Engineer: An arginine sits on the target strand where this 67-residue minibinder is modelled to dock. The target is a lipoprotein from Alphaproteobacteria.

Target sequence: MNNIVKFPVVLLFVLTGCTETSPEQLKEIYSVSRLSNGSYSAMIEVRENHASQQDKFSQSAFNEICGGPAAITSRTVSAPFNKQTTYTQRTWNPAVGQLVQTASFPVNTPHVRMTYGFECS

Starting binder: SELVDESKELLKEVLNLGDDIEVQSVKREGDKTIITFTYPENGKIQLIELIIDEDIKQIKLIEFKDN

How do they meet?

Analyst: All structures and outcomes here are computed predictions, not measurements. The binder's fourth strand pairs with the target strand running through T86, T88, W92 and that arginine, R90. Nearby, the binder's third strand rests against a target helix bearing H50, Q53 and F57.

Engineer: The first candidate is E63→I, in the binder's fourth strand. How does it fare?

Analyst: It scores far below the parent sequence, meaning the best design so far. E63 makes a backbone hydrogen bond with target T88 and a salt bridge with R90. Isoleucine has no charge to offer the arginine, which may be why the binder can no longer be placed reliably.

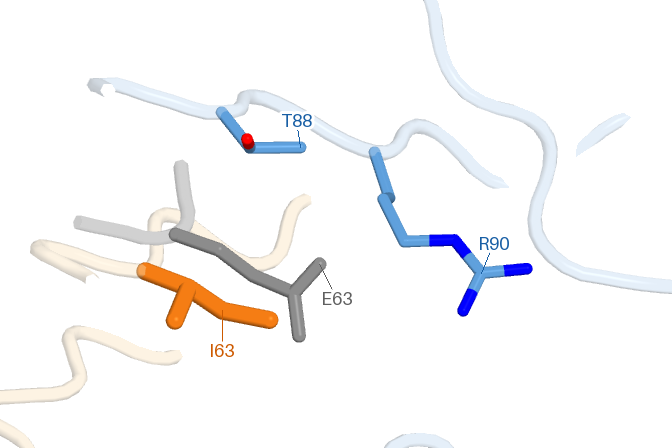
E63→I beside target T88 and R90, with the old side chain gray, the new one orange and target residues blue. These views use one predicted model apiece and draw its polar contacts as dashes; the text counts only contacts that most of the models share.

Engineer: What about D66→L, in the binder's tail?

Analyst: That scores below the parent sequence. D66 forms a salt bridge with target K83, hydrogen bonds to H111 and lies against T85. Leucine's side chain can supply neither polar interaction, a plausible cause, though its docking is too uncertain to read.

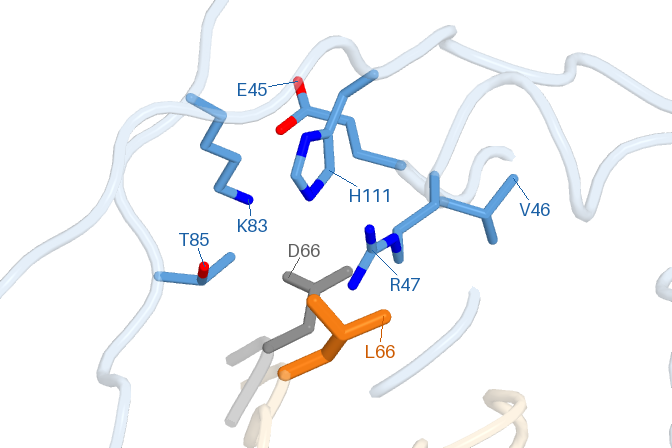
D66→L with target K83, T85 and H111.

Engineer: And E63→N, back in the fourth strand?

Analyst: It falls far below the parent sequence, with no dependable placement on the target. Asparagine is polar but shorter and neutral, so polarity alone seems a poor substitute for glutamate's salt bridge to target R90.

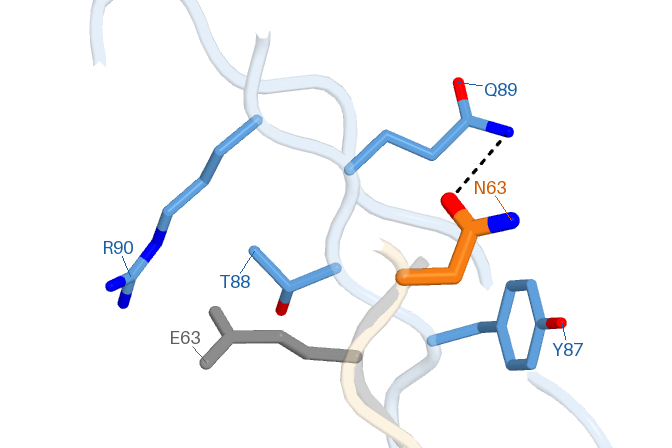
E63→N with target Y87, T88, Q89 and R90.

Engineer: How does I62→M do, one position along?

Analyst: This candidate scores below the parent sequence. I62 rests on target Y87, and methionine also reaches Q89 and F105. However, backbone hydrogen bonds from binder F64 to target R47 and binder K65 to target T86 disappear. The longer side chain may gain its contacts at the expense of strand pairing.

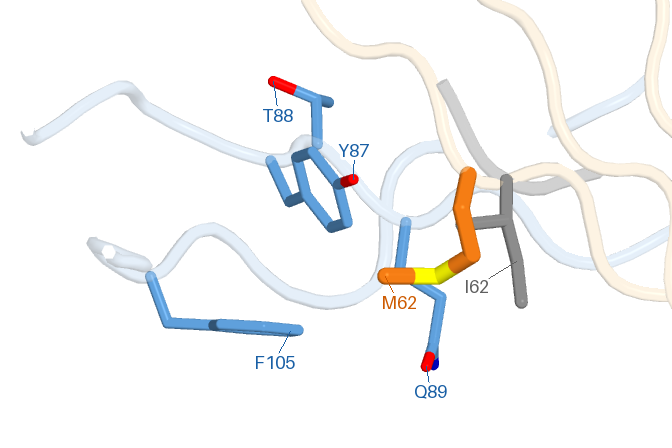
I62→M with target Y87, Q89 and F105.

Engineer: What does I59→V do, earlier in that strand?

Analyst: It scores about level with the parent sequence and is not kept. Both residues pair with target W92 through the backbone, which probably makes the missing carbon unimportant.

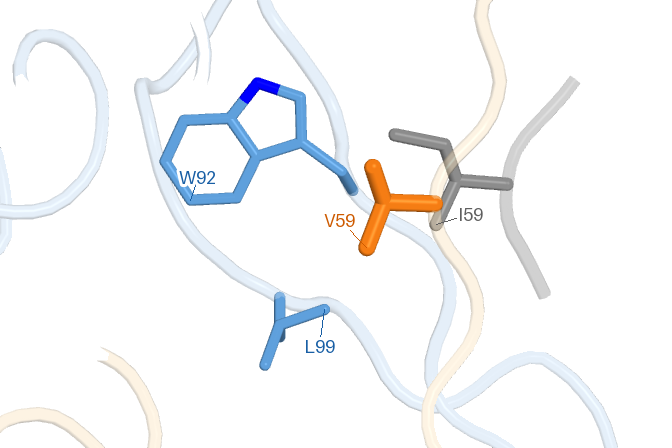
I59→V with target W92 and L99.

Engineer: What happens with E63→W?

Analyst: It lands below the parent sequence, and the docking is unsettled. Tryptophan costs less than isoleucine or asparagine, for reasons the contacts don't reveal. All three remove the negative charge facing target R90, suggesting that the salt bridge matters.

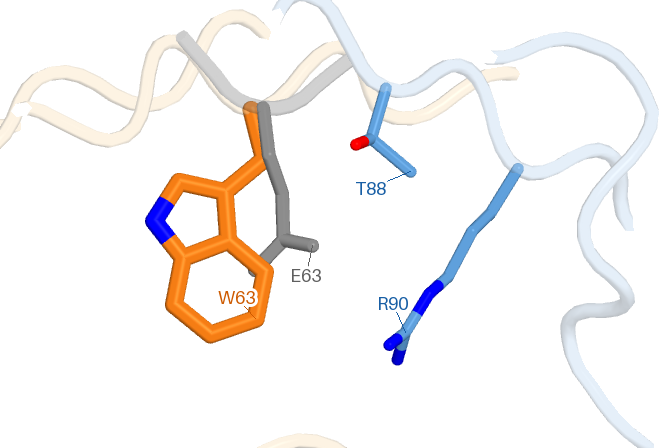
E63→W with target T88 and R90.

Engineer: And E9→Y, in the binder's first helix?

Analyst: The result is below the parent sequence. Neither residue touches the target consistently, yet the binder shifts. It picks up contacts with target L11 and L15, while binder K44 loses its hydrogen bond to target E45 and binder L61 stops packing against R90. No direct contact explains the shift.

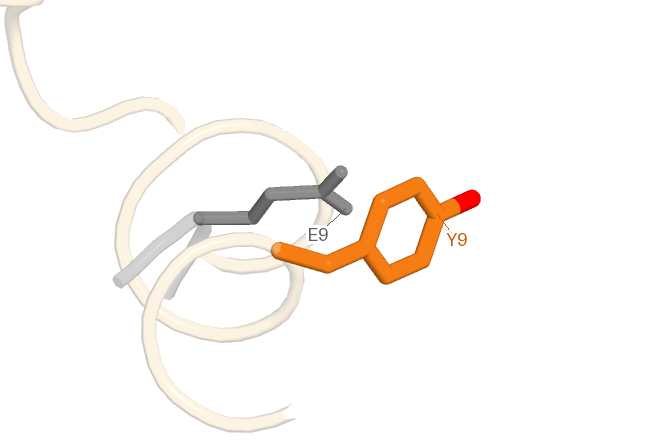
E9→Y, with the old binder laid onto the new pose and no target residue close enough to draw.

Engineer: How about E13→L, in the same helix?

Analyst: It scores below the parent sequence. E13 has no stable target contact, and the leucine variant has no trustworthy docking, so the cause remains unclear.

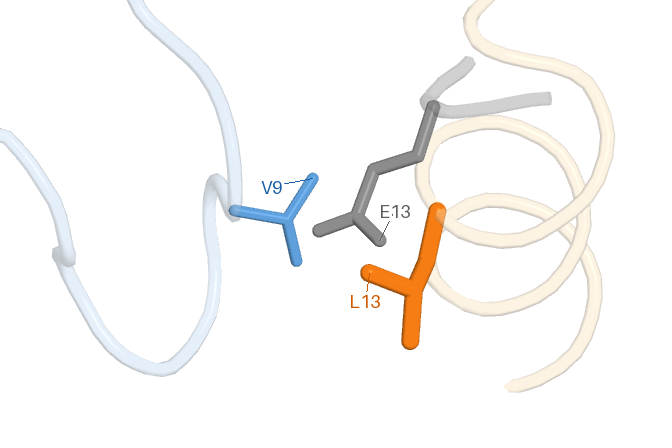
E13→L laid onto the earlier design's pose, with target V9.

Engineer: What comes of K44→Y, in the binder's third strand?

Analyst: It roughly matches the parent sequence, so lysine stays. K44 lies against target I44 and hydrogen bonds to the E45 backbone, but sits near the like charge of K83. Tyrosine gives up that bond and packs against target I29 and I44. Binder N42 gains a hydrogen bond to target T21, while binder G43 loses one to Y30. The gains and losses may cancel.

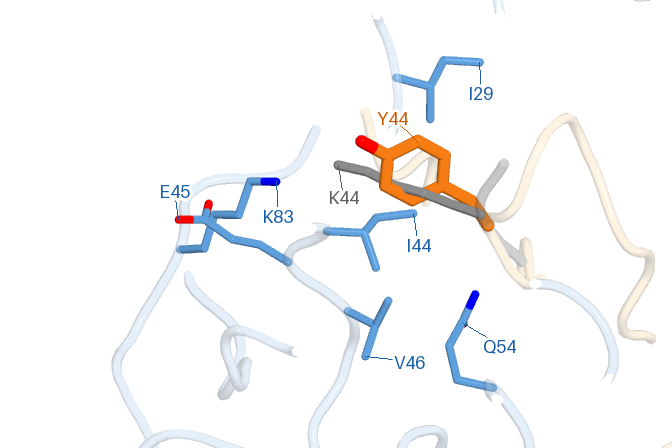
K44→Y with target I29, I44, E45 and K83.

Engineer: And F64→I, in the fourth strand?

Analyst: It scores above the parent sequence and is carried forward. F64 leans on target Y87 and has a backbone hydrogen bond to R47, whereas isoleucine packs against both. Binder N67 now touches target T85 and hydrogen bonds to T86 and the Q84 backbone, although binder L61 and D66 lose some packing. A smaller, strand-favoring side chain may help the tail settle.

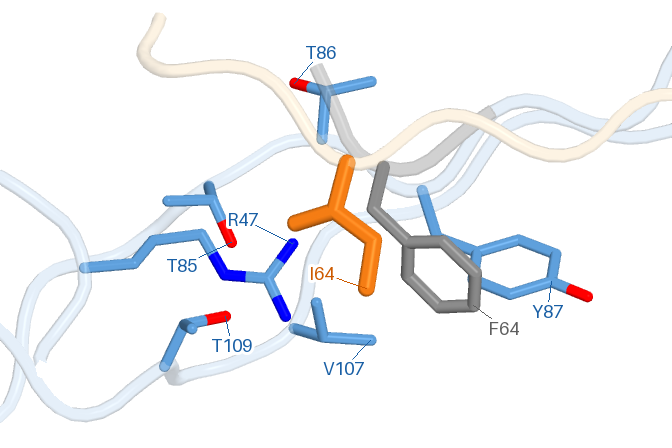
F64→I with target R47, T85, T86 and Y87.

Engineer: How does the neighboring change K65→T compare?

Analyst: It comes in below the new parent sequence. The backbone bond to target T86 survives, but the binder moves. Despite new contacts with target L15 and F57, binder V14 leaves target L99 and binder D66 loses its hydrogen bond to H111. The cost may lie in that wider rearrangement.

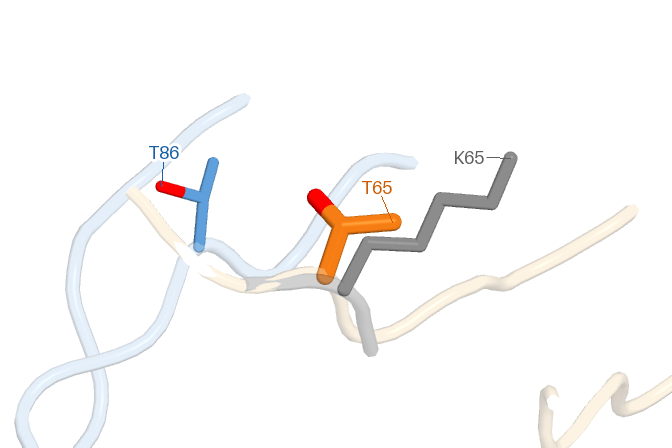
K65→T with target T86.

Engineer: What about I62→N, in the same strand?

Analyst: This one scores above the parent sequence and is kept alongside F64→I. Where isoleucine only rests on target Y87, asparagine both packs against and hydrogen bonds to Y87 and Q89. Binder K60 also gains packing with target T91, and binder L61 regains it with R90. A compact amide seems to suit these polar neighbors better than isoleucine or methionine does.

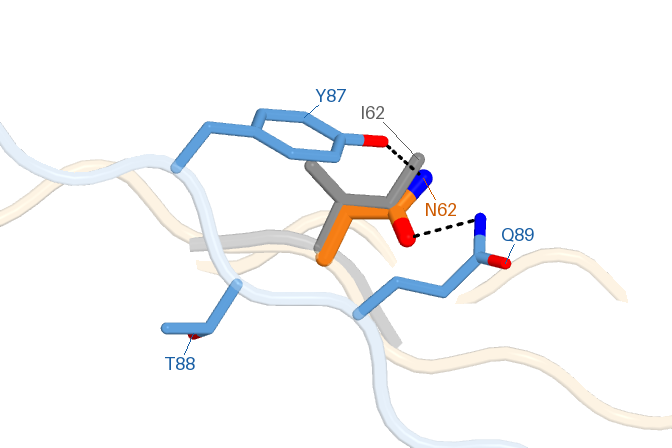
I62→N with target Y87, T88 and Q89.

Engineer: And K44→V, in the third strand?

Analyst: Valine puts the candidate below the parent sequence. K44 now touches target I44 and V46 and bonds to the E45 backbone, while valine keeps only I44. Tyrosine also lacks that bond yet holds level in the earlier background, so reach may matter, with tyrosine compensating at target I29 where valine cannot.

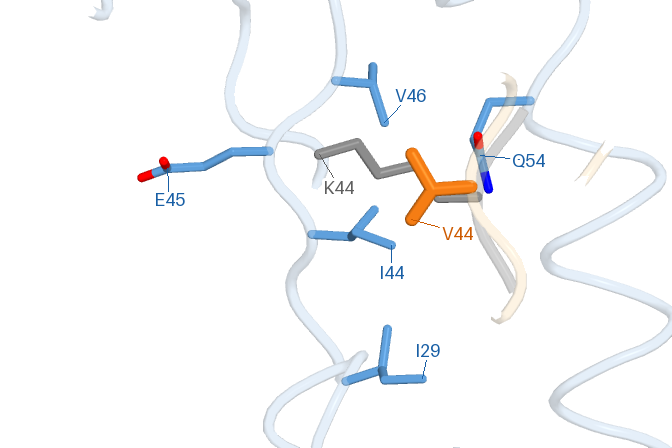
K44→V with target I29, I44, E45 and V46.

Engineer: How does N42→K fare, in the loop before that strand?

Analyst: It scores below the parent sequence. Either residue touches target I29, but binder Q24 and I45 lose hydrogen bonds to target Q53 and Q54, respectively, and binder K44 leaves V46. The longer, charged side chain may disturb the surrounding fit.

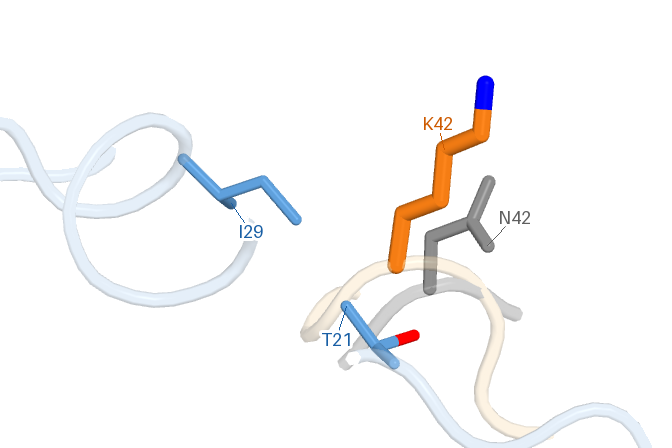
N42→K with target T21 and I29.

Engineer: What does K60→G do, in the fourth strand?

Analyst: It drops far below the parent sequence. K60 lies across target Q89 and T91, whereas glycine only grazes R90 and T91. Binder I45 also loses its backbone bond to target Q54. Glycine removes the packing surface and probably loosens the strand too.

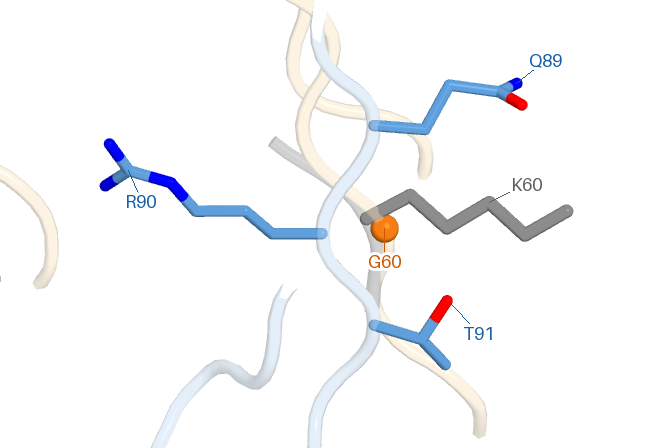
K60→G with target Q89, R90 and T91.

Engineer: And L47→S, in the third strand?

Analyst: That scores above the parent sequence and is kept. Leucine rests against target H50, while serine hydrogen bonds to it. With no other contacts changing, a small hydroxyl appears to be the better partner for the histidine ring.

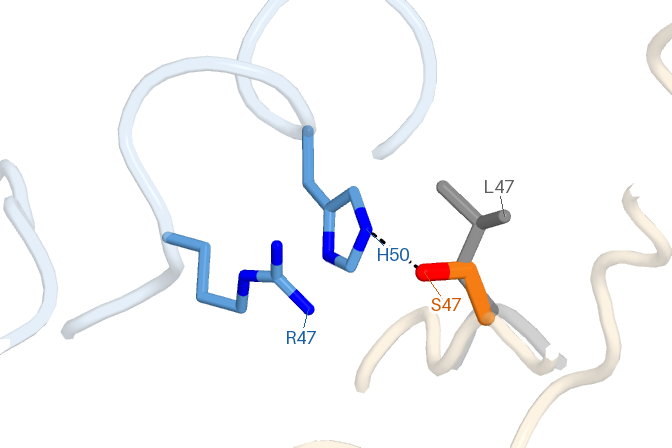
L47→S with target R47 and H50.

Engineer: Which design is best overall?

Analyst: The one combining F64→I, I62→N and L47→S. It scores far above the starting binder, and its interface is predicted with confidence.

Final binder: SELVDESKELLKEVLNLGDDIEVQSVKREGDKTIITFTYPENGKIQSIELIIDEDIKQIKLNEIKDN

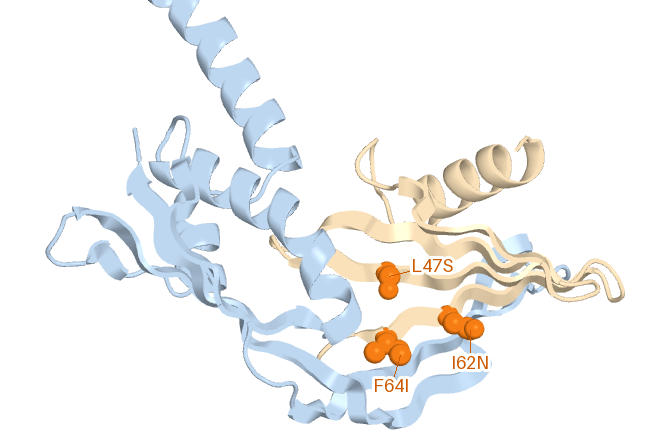
The final complex, with the target pale blue, the binder pale orange and the side chains changed by L47→S, I62→N and F64→I as orange spheres.

Engineer: So what does this target want from a binder?

Analyst: The predictions favor a strand whose backbone at binder positions 59, 61, 63 and 65 pairs with target W92, R90, T88 and T86. Along it, they favor glutamate at 63 facing R90, a side chain such as lysine at 60 spanning Q89 and T91, and a small amide at 62 bonding to Y87 and Q89. Isoleucine at 64 suits R47 and Y87, and aspartate at 66 suits K83 and H111. On the binder's third strand, they favor a long side chain at 44 against target I44 and a small hydroxyl at 47 for H50, with the unvaried binder I45 resting on the target helix.

They disfavor removing the acids at binder positions 63 and 66, as well as glycine at 60, methionine at 62, valine at 44, lysine at 42 and threonine at 65. Even the helix glutamates at 9 and 13, which have no steady target contact, fare better than their more hydrophobic replacements.